# Editing a minibinder against a YbaB/EbfC family protein

The starting design is a helical, 79-residue minibinder modelled against a YbaB/EbfC family nucleoid-associated protein from Saccharopolyspora indica.

Target: MNADLPEMTDLLQRMQHQQAEIDRIRRDIDSSLVSGCSRDNEVTATVRGTGRFTEIAIDPEALRRYDARDIGEMVAEAANDALEQLAKTAEQRLTPVLGELG

Starting design: MPGAERIFERADKALKKSFRRFLELMKEEGIIDDEIYEIMEERLEEMPLETISEILRLLSSGSLNPPELREIFRKIFLS

The binder's first helix supplies most of the interface. At one end, binder Ile7 and Phe8 meet the target's helical stretches around Ile22 and Leu94. Further along, binder Phe22 lies against target Met8, Leu11, Leu12 and Met15, while the binder's third helix reaches target Leu12, Gln16 and Gln19.

All structures and outcomes here are computed, so experiments might disagree. Each variant edits the parent, meaning the best binder so far.

## Variant 1: p.Met1Gly + p.Phe8Ala + p.Leu15Phe + p.Glu29Ser

Binder Phe8 nestles among target Ile22, Ile25, Arg26, Ile29 and Leu94, and binder Glu29 meets target Ala3 and Asp4. Do these edits help or harm binding?

Prediction: They harm it. Ala8 has no lasting contact, and Ser29 only grazes the target. Removing a large ring from a hydrophobic patch is a likely cost.

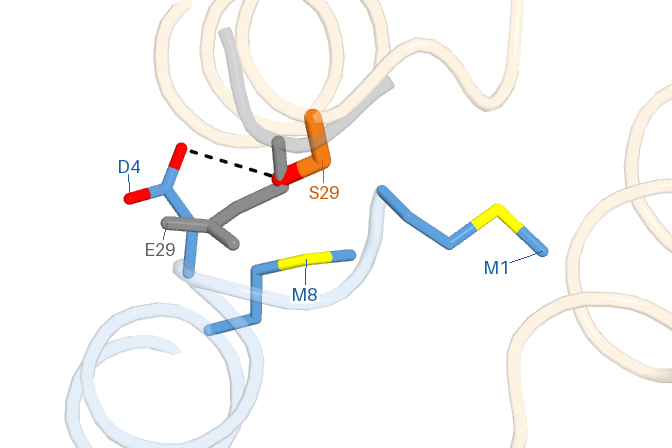
The p.Glu29Ser site near target Met1, Asp4 and Met8, with the old binder overlaid on the new pose (old side chain gray, new orange, target residues blue). Throughout, dashed lines are the polar contacts of just the one model drawn; the text counts only contacts that most of the models share.

## Variant 2: p.Phe8Tyr + p.Ala11Gly + p.Met26Ile + p.Glu28Phe

Binder Phe8 and Ala11 both touch target Ile22, and binder Met26 touches target Met8. If the parent acquires these edits, which way does binding move?

Prediction: Sharply downward, most likely. No reliable pose emerges. Burying tyrosine's hydroxyl or loosening the helix with glycine could be responsible.

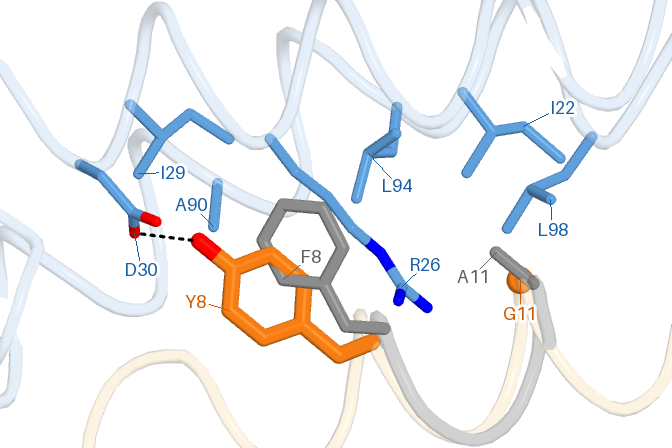
The p.Phe8Tyr + p.Ala11Gly sites with target Ile22, Arg26 and Leu94.

## Variant 3: p.Gly3Val + p.Ile7Phe + p.Leu25Met + p.Glu29Arg

Binder Ile7 rests against target Ala90, Glu91, Leu94 and Leu98. With these edits, is the complex more or less stable?

Prediction: About equally stable, so the parent stays. Binder Phe7 meets target Ala87 and Glu91, and binder Arg29 forms a salt bridge with target Asp4. The gains may just offset the lost leucine contacts.

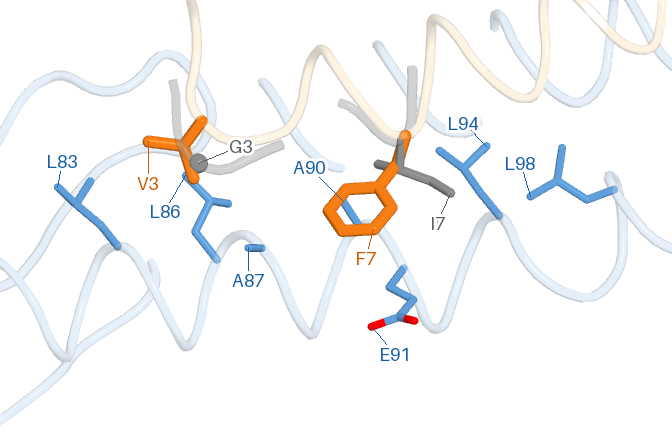
The p.Ile7Phe + p.Gly3Val sites with target Leu83, Ala87 and Glu91.

## Variant 4: p.Arg6Tyr + p.Ile7Phe + p.Ser18Gln + p.Leu25Met

Binder Ser18 touches target Met15, and binder Leu25 touches target Glu7 and Met8. Keep or toss, binding-wise?

Prediction: Keep; binding improves, and this becomes the parent. Binder Gln18 adds a hydrogen bond to the backbone of target Leu101, while binder Tyr6 makes no stable contact. Since Phe7 and Met25 also appear in the neutral variant 3, glutamine's longer reach is a plausible but unproven explanation.

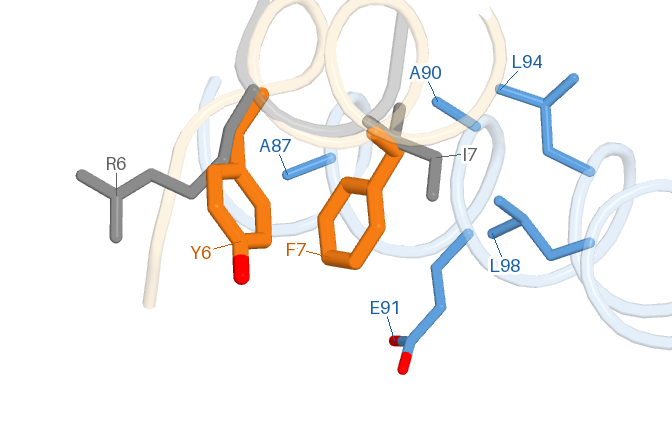
The p.Ile7Phe + p.Arg6Tyr sites with target Ala87, Ala90 and Glu91.

## Variant 5: p.Ala14Tyr + p.Ile31Ser

Binder Ala14 sits against target Leu101, and binder Ile31 against target Met8. Does this pair improve, impair or maintain binding?

Prediction: It likely impairs binding. Binder Tyr14 meets target Leu98 instead, while binder Ser31 disengages and Gln18 loses its hydrogen bond. The bulky ring may displace the target's tail, and serine offers little hydrophobic surface.

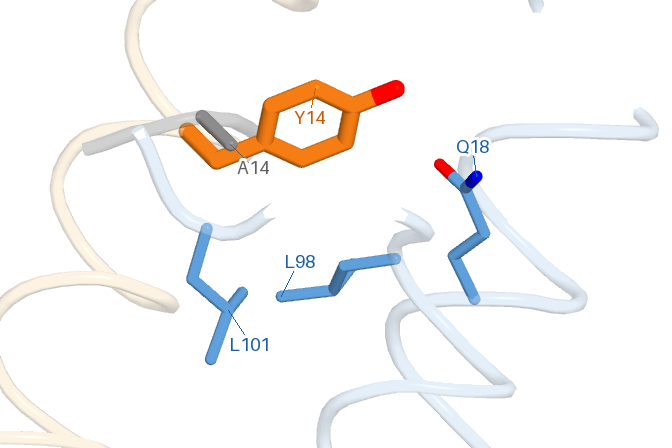
The p.Ala14Tyr site with target Gln18, Leu98 and Leu101.

## Variant 6: p.Ala4Gly + p.Phe7Arg + p.Phe8Asp + p.Gln18Leu

Binder Phe7 covers target Ala87, Ala90 and Glu91, beside the patch holding binder Phe8. Can these edits be regarded as beneficial for engaging the target?

Prediction: No, they are severely detrimental. The binder cannot be placed with confidence. Charges replacing both rings probably suit this largely nonpolar surface poorly.

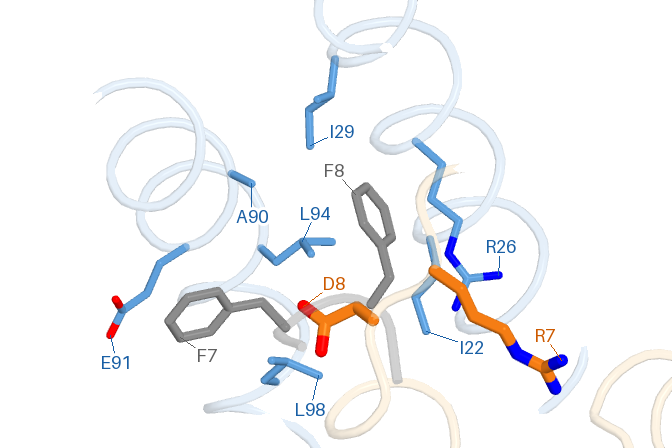
The p.Phe8Asp + p.Phe7Arg sites with target Ile22, Arg26 and Glu91.

## Variant 7: p.Phe22Met + p.Met25Arg + p.Glu28Val + p.Leu64Ile

Binder Phe22, Met25 and Leu64 all touch target Met8. Do these edits help or harm binding?

Prediction: They harm it. Binder Met22 misses target Met8, and binder Val28 and Ile64 lose contact. A salt bridge from binder Arg25 to target Glu7 apparently cannot repay the thinner packing.

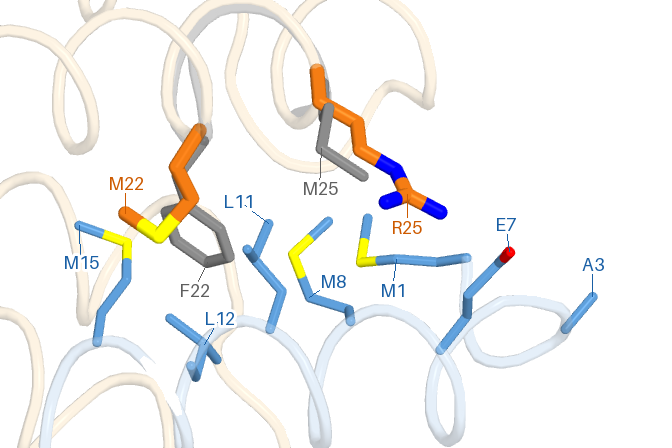
The p.Phe22Met + p.Met25Arg sites with target Glu7, Met8 and Leu11.

## Variant 8: p.Asp12Ala + p.Glu29Asn

Binder Asp12 forms a salt bridge with target Arg26, and binder Glu29 hydrogen-bonds to the backbone of target Ala3. Which way does binding move with these edits?

Prediction: Upward, most likely, making this the new parent. Binder Asn29 touches target Asn2 and Met8 and hydrogen-bonds to the backbone of target Asp4. Binder Ala12 gives up the bridge, but binder Arg57 gains one with target Asp23. Shedding negative charge near the target's acidic N-terminal stretch may help, though neither edit is tested alone.

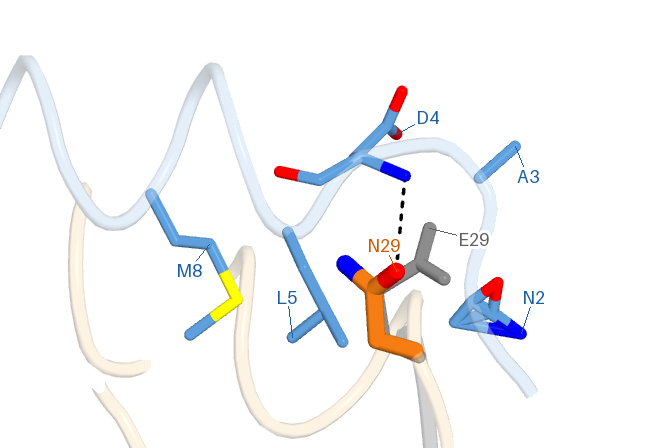
The p.Glu29Asn site with target Asn2, Asp4 and Met8.

## Variant 9: p.Phe7Met + p.Phe8Leu + p.Ser60Glu + p.Leu64Ile

Binder Phe8 fills its isoleucine-lined patch, and binder Leu64 touches target Met8 and Thr9. Is the edited complex more or less stable?

Prediction: Much less stable. Binder Leu8 keeps target Arg26 and Leu94 but misses the isoleucines, and binder Ile64 disengages. Leucine seems too small to stand in for the ring.

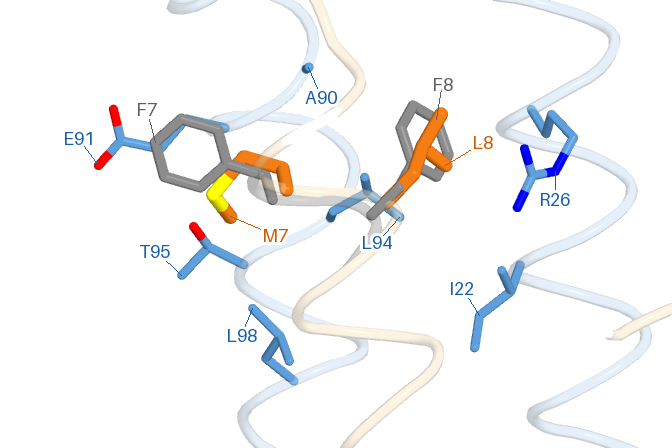
The p.Phe7Met + p.Phe8Leu sites with target Arg26, Glu91 and Leu94.

## Variant 10: p.Phe7Leu + p.Leu69Phe

Binder Phe7 spans target Ala87, Ala90 and Glu91, whereas binder Leu69 only brushes target Met8. Keep or toss?

Prediction: Toss; binding worsens. Binder Leu7 retains only target Glu91, and binder Met1 leaves target Glu84 and Lys88. Reduced coverage of this helix probably matters, although binder Phe69, without lasting target contact, could also contribute.

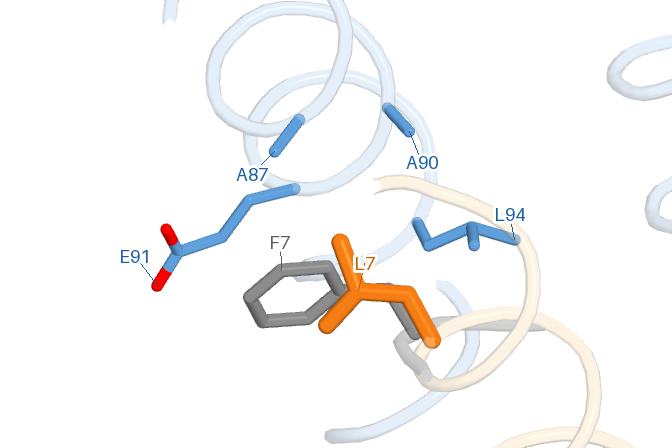
The p.Phe7Leu site with target Ala87, Ala90 and Glu91.

## Variant 11: p.Glu5Lys + p.Phe7Leu + p.Ala11Leu + p.Leu64Ile

Binder Glu5 pairs with target Arg26, and binder Ala11 abuts target Ile22. Do these edits improve, impair or maintain binding?

Prediction: They likely impair it greatly. Binder Lys5 loses the salt bridge. Binder Leu11 adds target Leu94, Val97 and Leu98, yet binder Phe8 loses target Ile25. Charge repulsion and crowding may outweigh the added contacts.

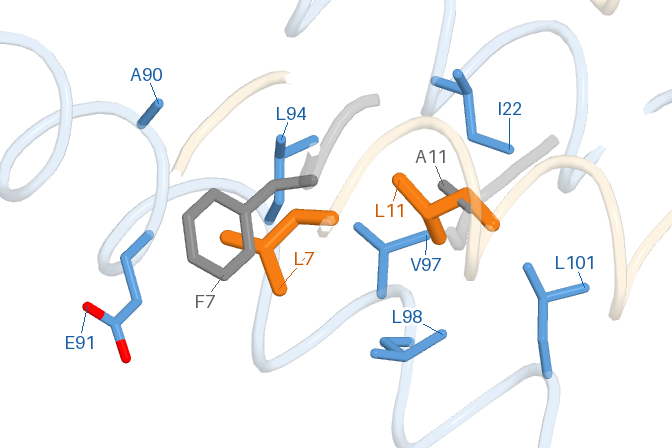
The p.Ala11Leu + p.Phe7Leu sites with target Ile22, Leu94 and Val97.

## Variant 12: p.Phe7Tyr + p.Phe8Trp + p.Leu56Tyr + p.Leu59Tyr

Binder Phe8 reaches target Ile22, while binder Leu56 and Leu59 touch target Met15 and Leu12, respectively. Are these larger side chains beneficial for engagement?

Prediction: No, they are detrimental. All still touch the target, but binder Trp8 loses target Ile22 and binder Tyr7 loses target Ala87. Shape appears to matter more than added bulk.

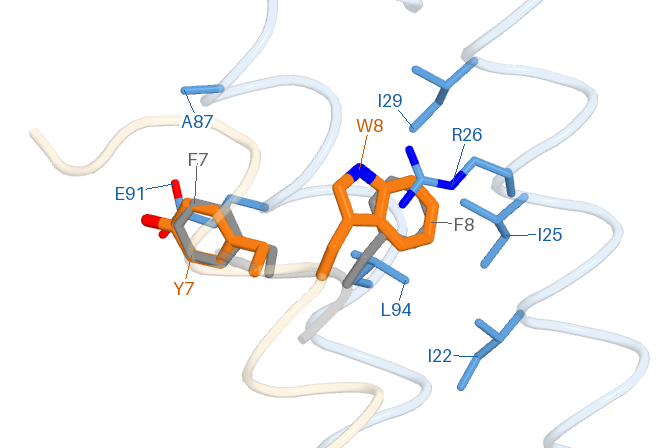
The p.Phe8Trp + p.Phe7Tyr sites with target Ile22, Ile25 and Glu91.

## Variant 13: p.Asn29His + p.Ser53Gln + p.Leu59Tyr + p.Leu64Arg

Binder Asn29 and Ser53 hydrogen-bond to target Asp4 and Gln19, respectively. Do these edits help or harm binding?

Prediction: Neither, really, and the parent stays. Those bonds disappear and binder Arg64 disengages, but binder His29 and Tyr59 both meet target Met8, perhaps compensating.

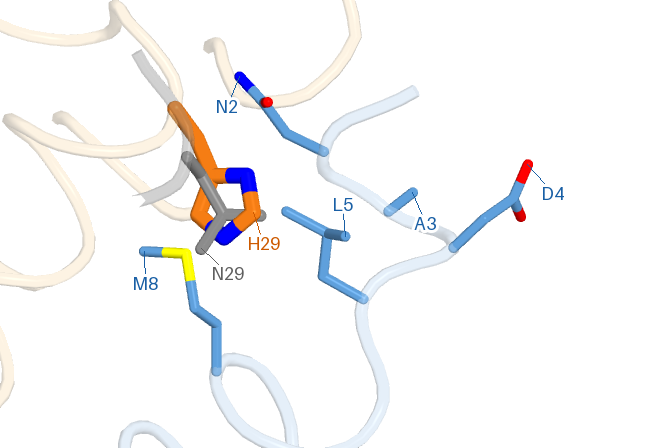
The p.Asn29His site with target Asp4, Leu5 and Met8.

## Variant 14: p.Ala4Val + p.Phe8Gln + p.Phe22Ile + p.Arg57Asn

Binder Phe8 and Phe22 occupy separate hydrophobic patches, and binder Arg57 pairs with target Asp23. Where does binding go if the parent takes these edits?

Prediction: Far downward, most likely. The pose shifts, with binder Gln8 merely skimming target Arg26 and binder Ile22 missing target Met15. Weakening both anchors probably lets the binder slide.

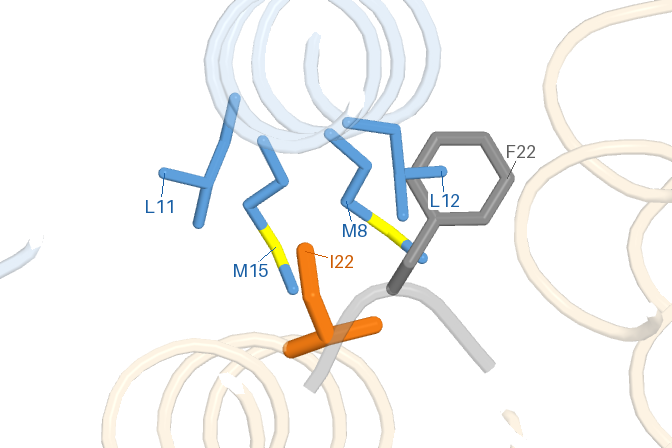
The p.Phe22Ile site with target Met8, Leu11, Leu12 and Met15.

## Variant 15: p.Gly3Ser + p.Glu5Asp + p.Arg10Glu + p.Met26Phe

Binder Glu5, Arg10 and Met26 contact target Arg26, Leu98 and Met8, respectively. Do these edits leave the complex more or less stable?

Prediction: Less stable. Each new residue keeps its predecessor's partner, so those contacts do not explain the decline. Indirect changes, such as binder Phe8 losing target Ile22, may contribute.

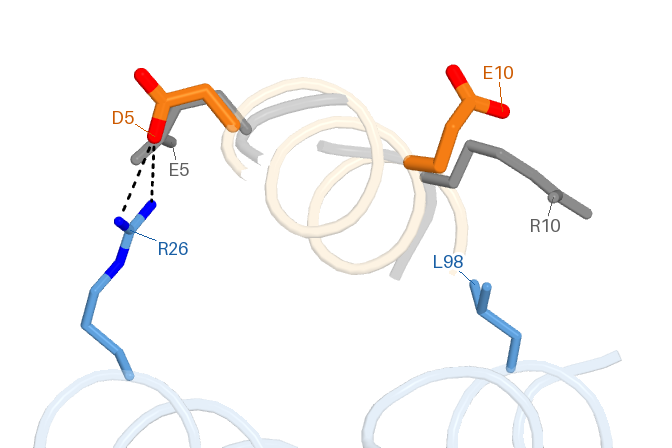
The p.Glu5Asp + p.Arg10Glu sites with target Arg26 and Leu98.

## Variant 16: p.Met1Pro + p.Phe8Lys + p.Ser53Thr + p.Leu64Lys

Binder Met1 lies along target Glu84, Ala87 and Lys88, and binder Phe8 adjoins target Arg26. For binding, keep or toss?

Prediction: Toss; binding worsens greatly. Neither new lysine holds the target, and binder Phe7 moves to target Ile22 and Ile25. A positive charge probably fits badly in a hydrophobic site bordered by arginine.

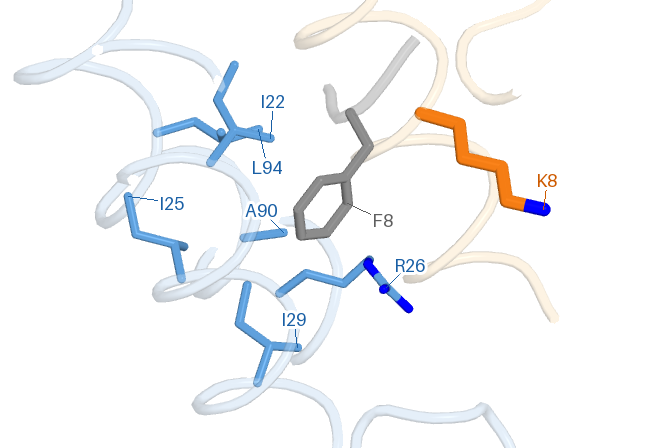
The p.Phe8Lys site with target Ile22, Ile25 and Arg26.

## Variant 17: p.Phe7Arg + p.Pro66Ala

Binder Phe7 covers target Ala87, Ala90 and Glu91, and binder Pro66 touches target Leu5. Is binding improved, impaired or maintained?

Prediction: Likely impaired. Binder Arg7 forms a salt bridge with target Glu91 but leaves target Ala87, and binder Ala66 loses contact. The ion pair may be worth less than the lost packing.

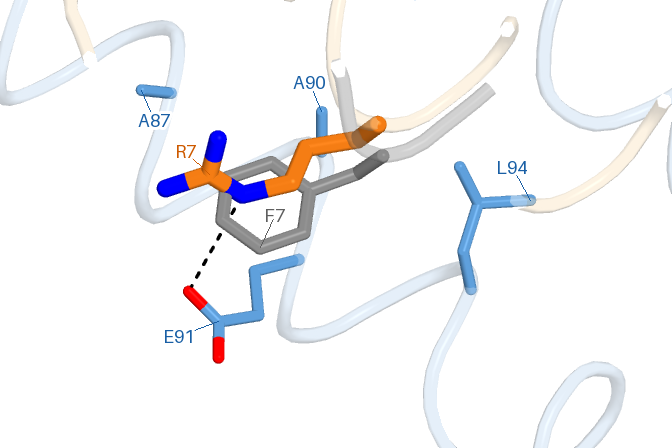
The p.Phe7Arg site with target Ala87, Ala90 and Glu91.

## Variant 18: p.Phe22Ile + p.Asn29Ala

Binder Phe22 and Asn29 both touch target Met8. Can this pair of edits be considered beneficial for engagement?

Prediction: No, it is detrimental. Binder Ile22 keeps target Leu11, Leu12 and Met15 but misses target Met8, and binder Ala29 loses both packing and the backbone hydrogen bond. The smaller side chains probably lack the reach.

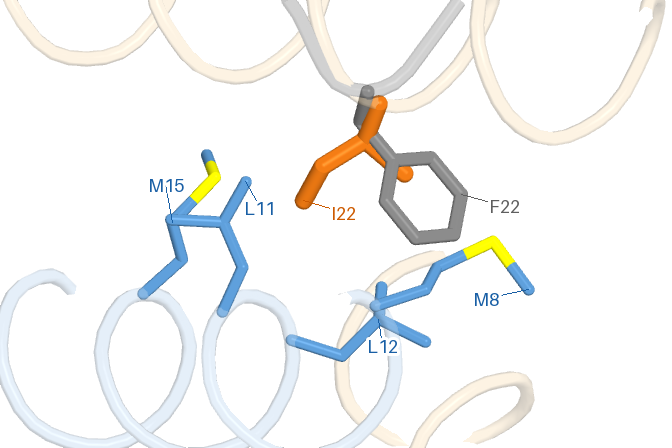
The p.Phe22Ile site with target Met8, Leu11, Leu12 and Met15.

## What this target wants

The best design is variant 8, predicted to bind far better than the start, with a confidently modelled interface. It carries p.Arg6Tyr + p.Ile7Phe + p.Asp12Ala + p.Ser18Gln + p.Leu25Met + p.Glu29Asn.

Final design: MPGAEYFFERAAKALKKQFRRFLEMMKENGIIDDEIYEIMEERLEEMPLETISEILRLLSSGSLNPPELREIFRKIFLS

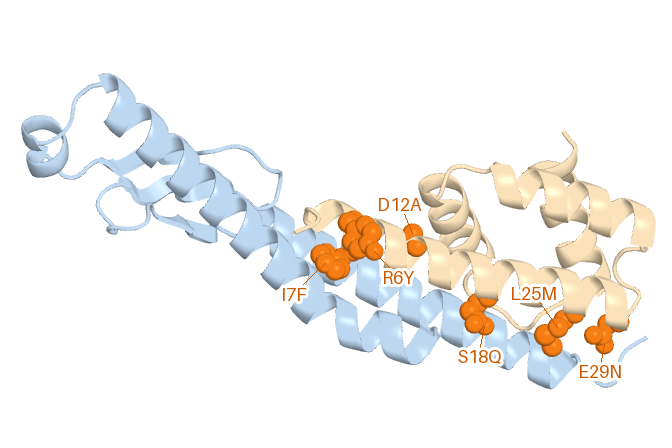
The final complex, with the target pale blue, the binder pale orange and side chains that differ from the start as orange spheres.

The predictions favor phenylalanine anchors along the binder's first helix: position 8 against target Ile22, Ile25, Ile29 and Leu94, position 22 against target Met8, Leu11, Leu12 and Met15, and position 7 across target Ala87, Ala90 and Glu91. Around them, they favor binder Gln18 and Asn29 reaching the target's backbone, an acid at binder position 5 facing target Arg26, and alanine at binder positions 11 and 14.

Because edits come in groups, these preferences are inferences. The clearest warning is against replacing binder Phe8: every variant that does so is predicted to bind less well, whether the substitute is smaller, larger, polar or charged. Trading hydrophobic packing for a new salt bridge also brings no predicted gain.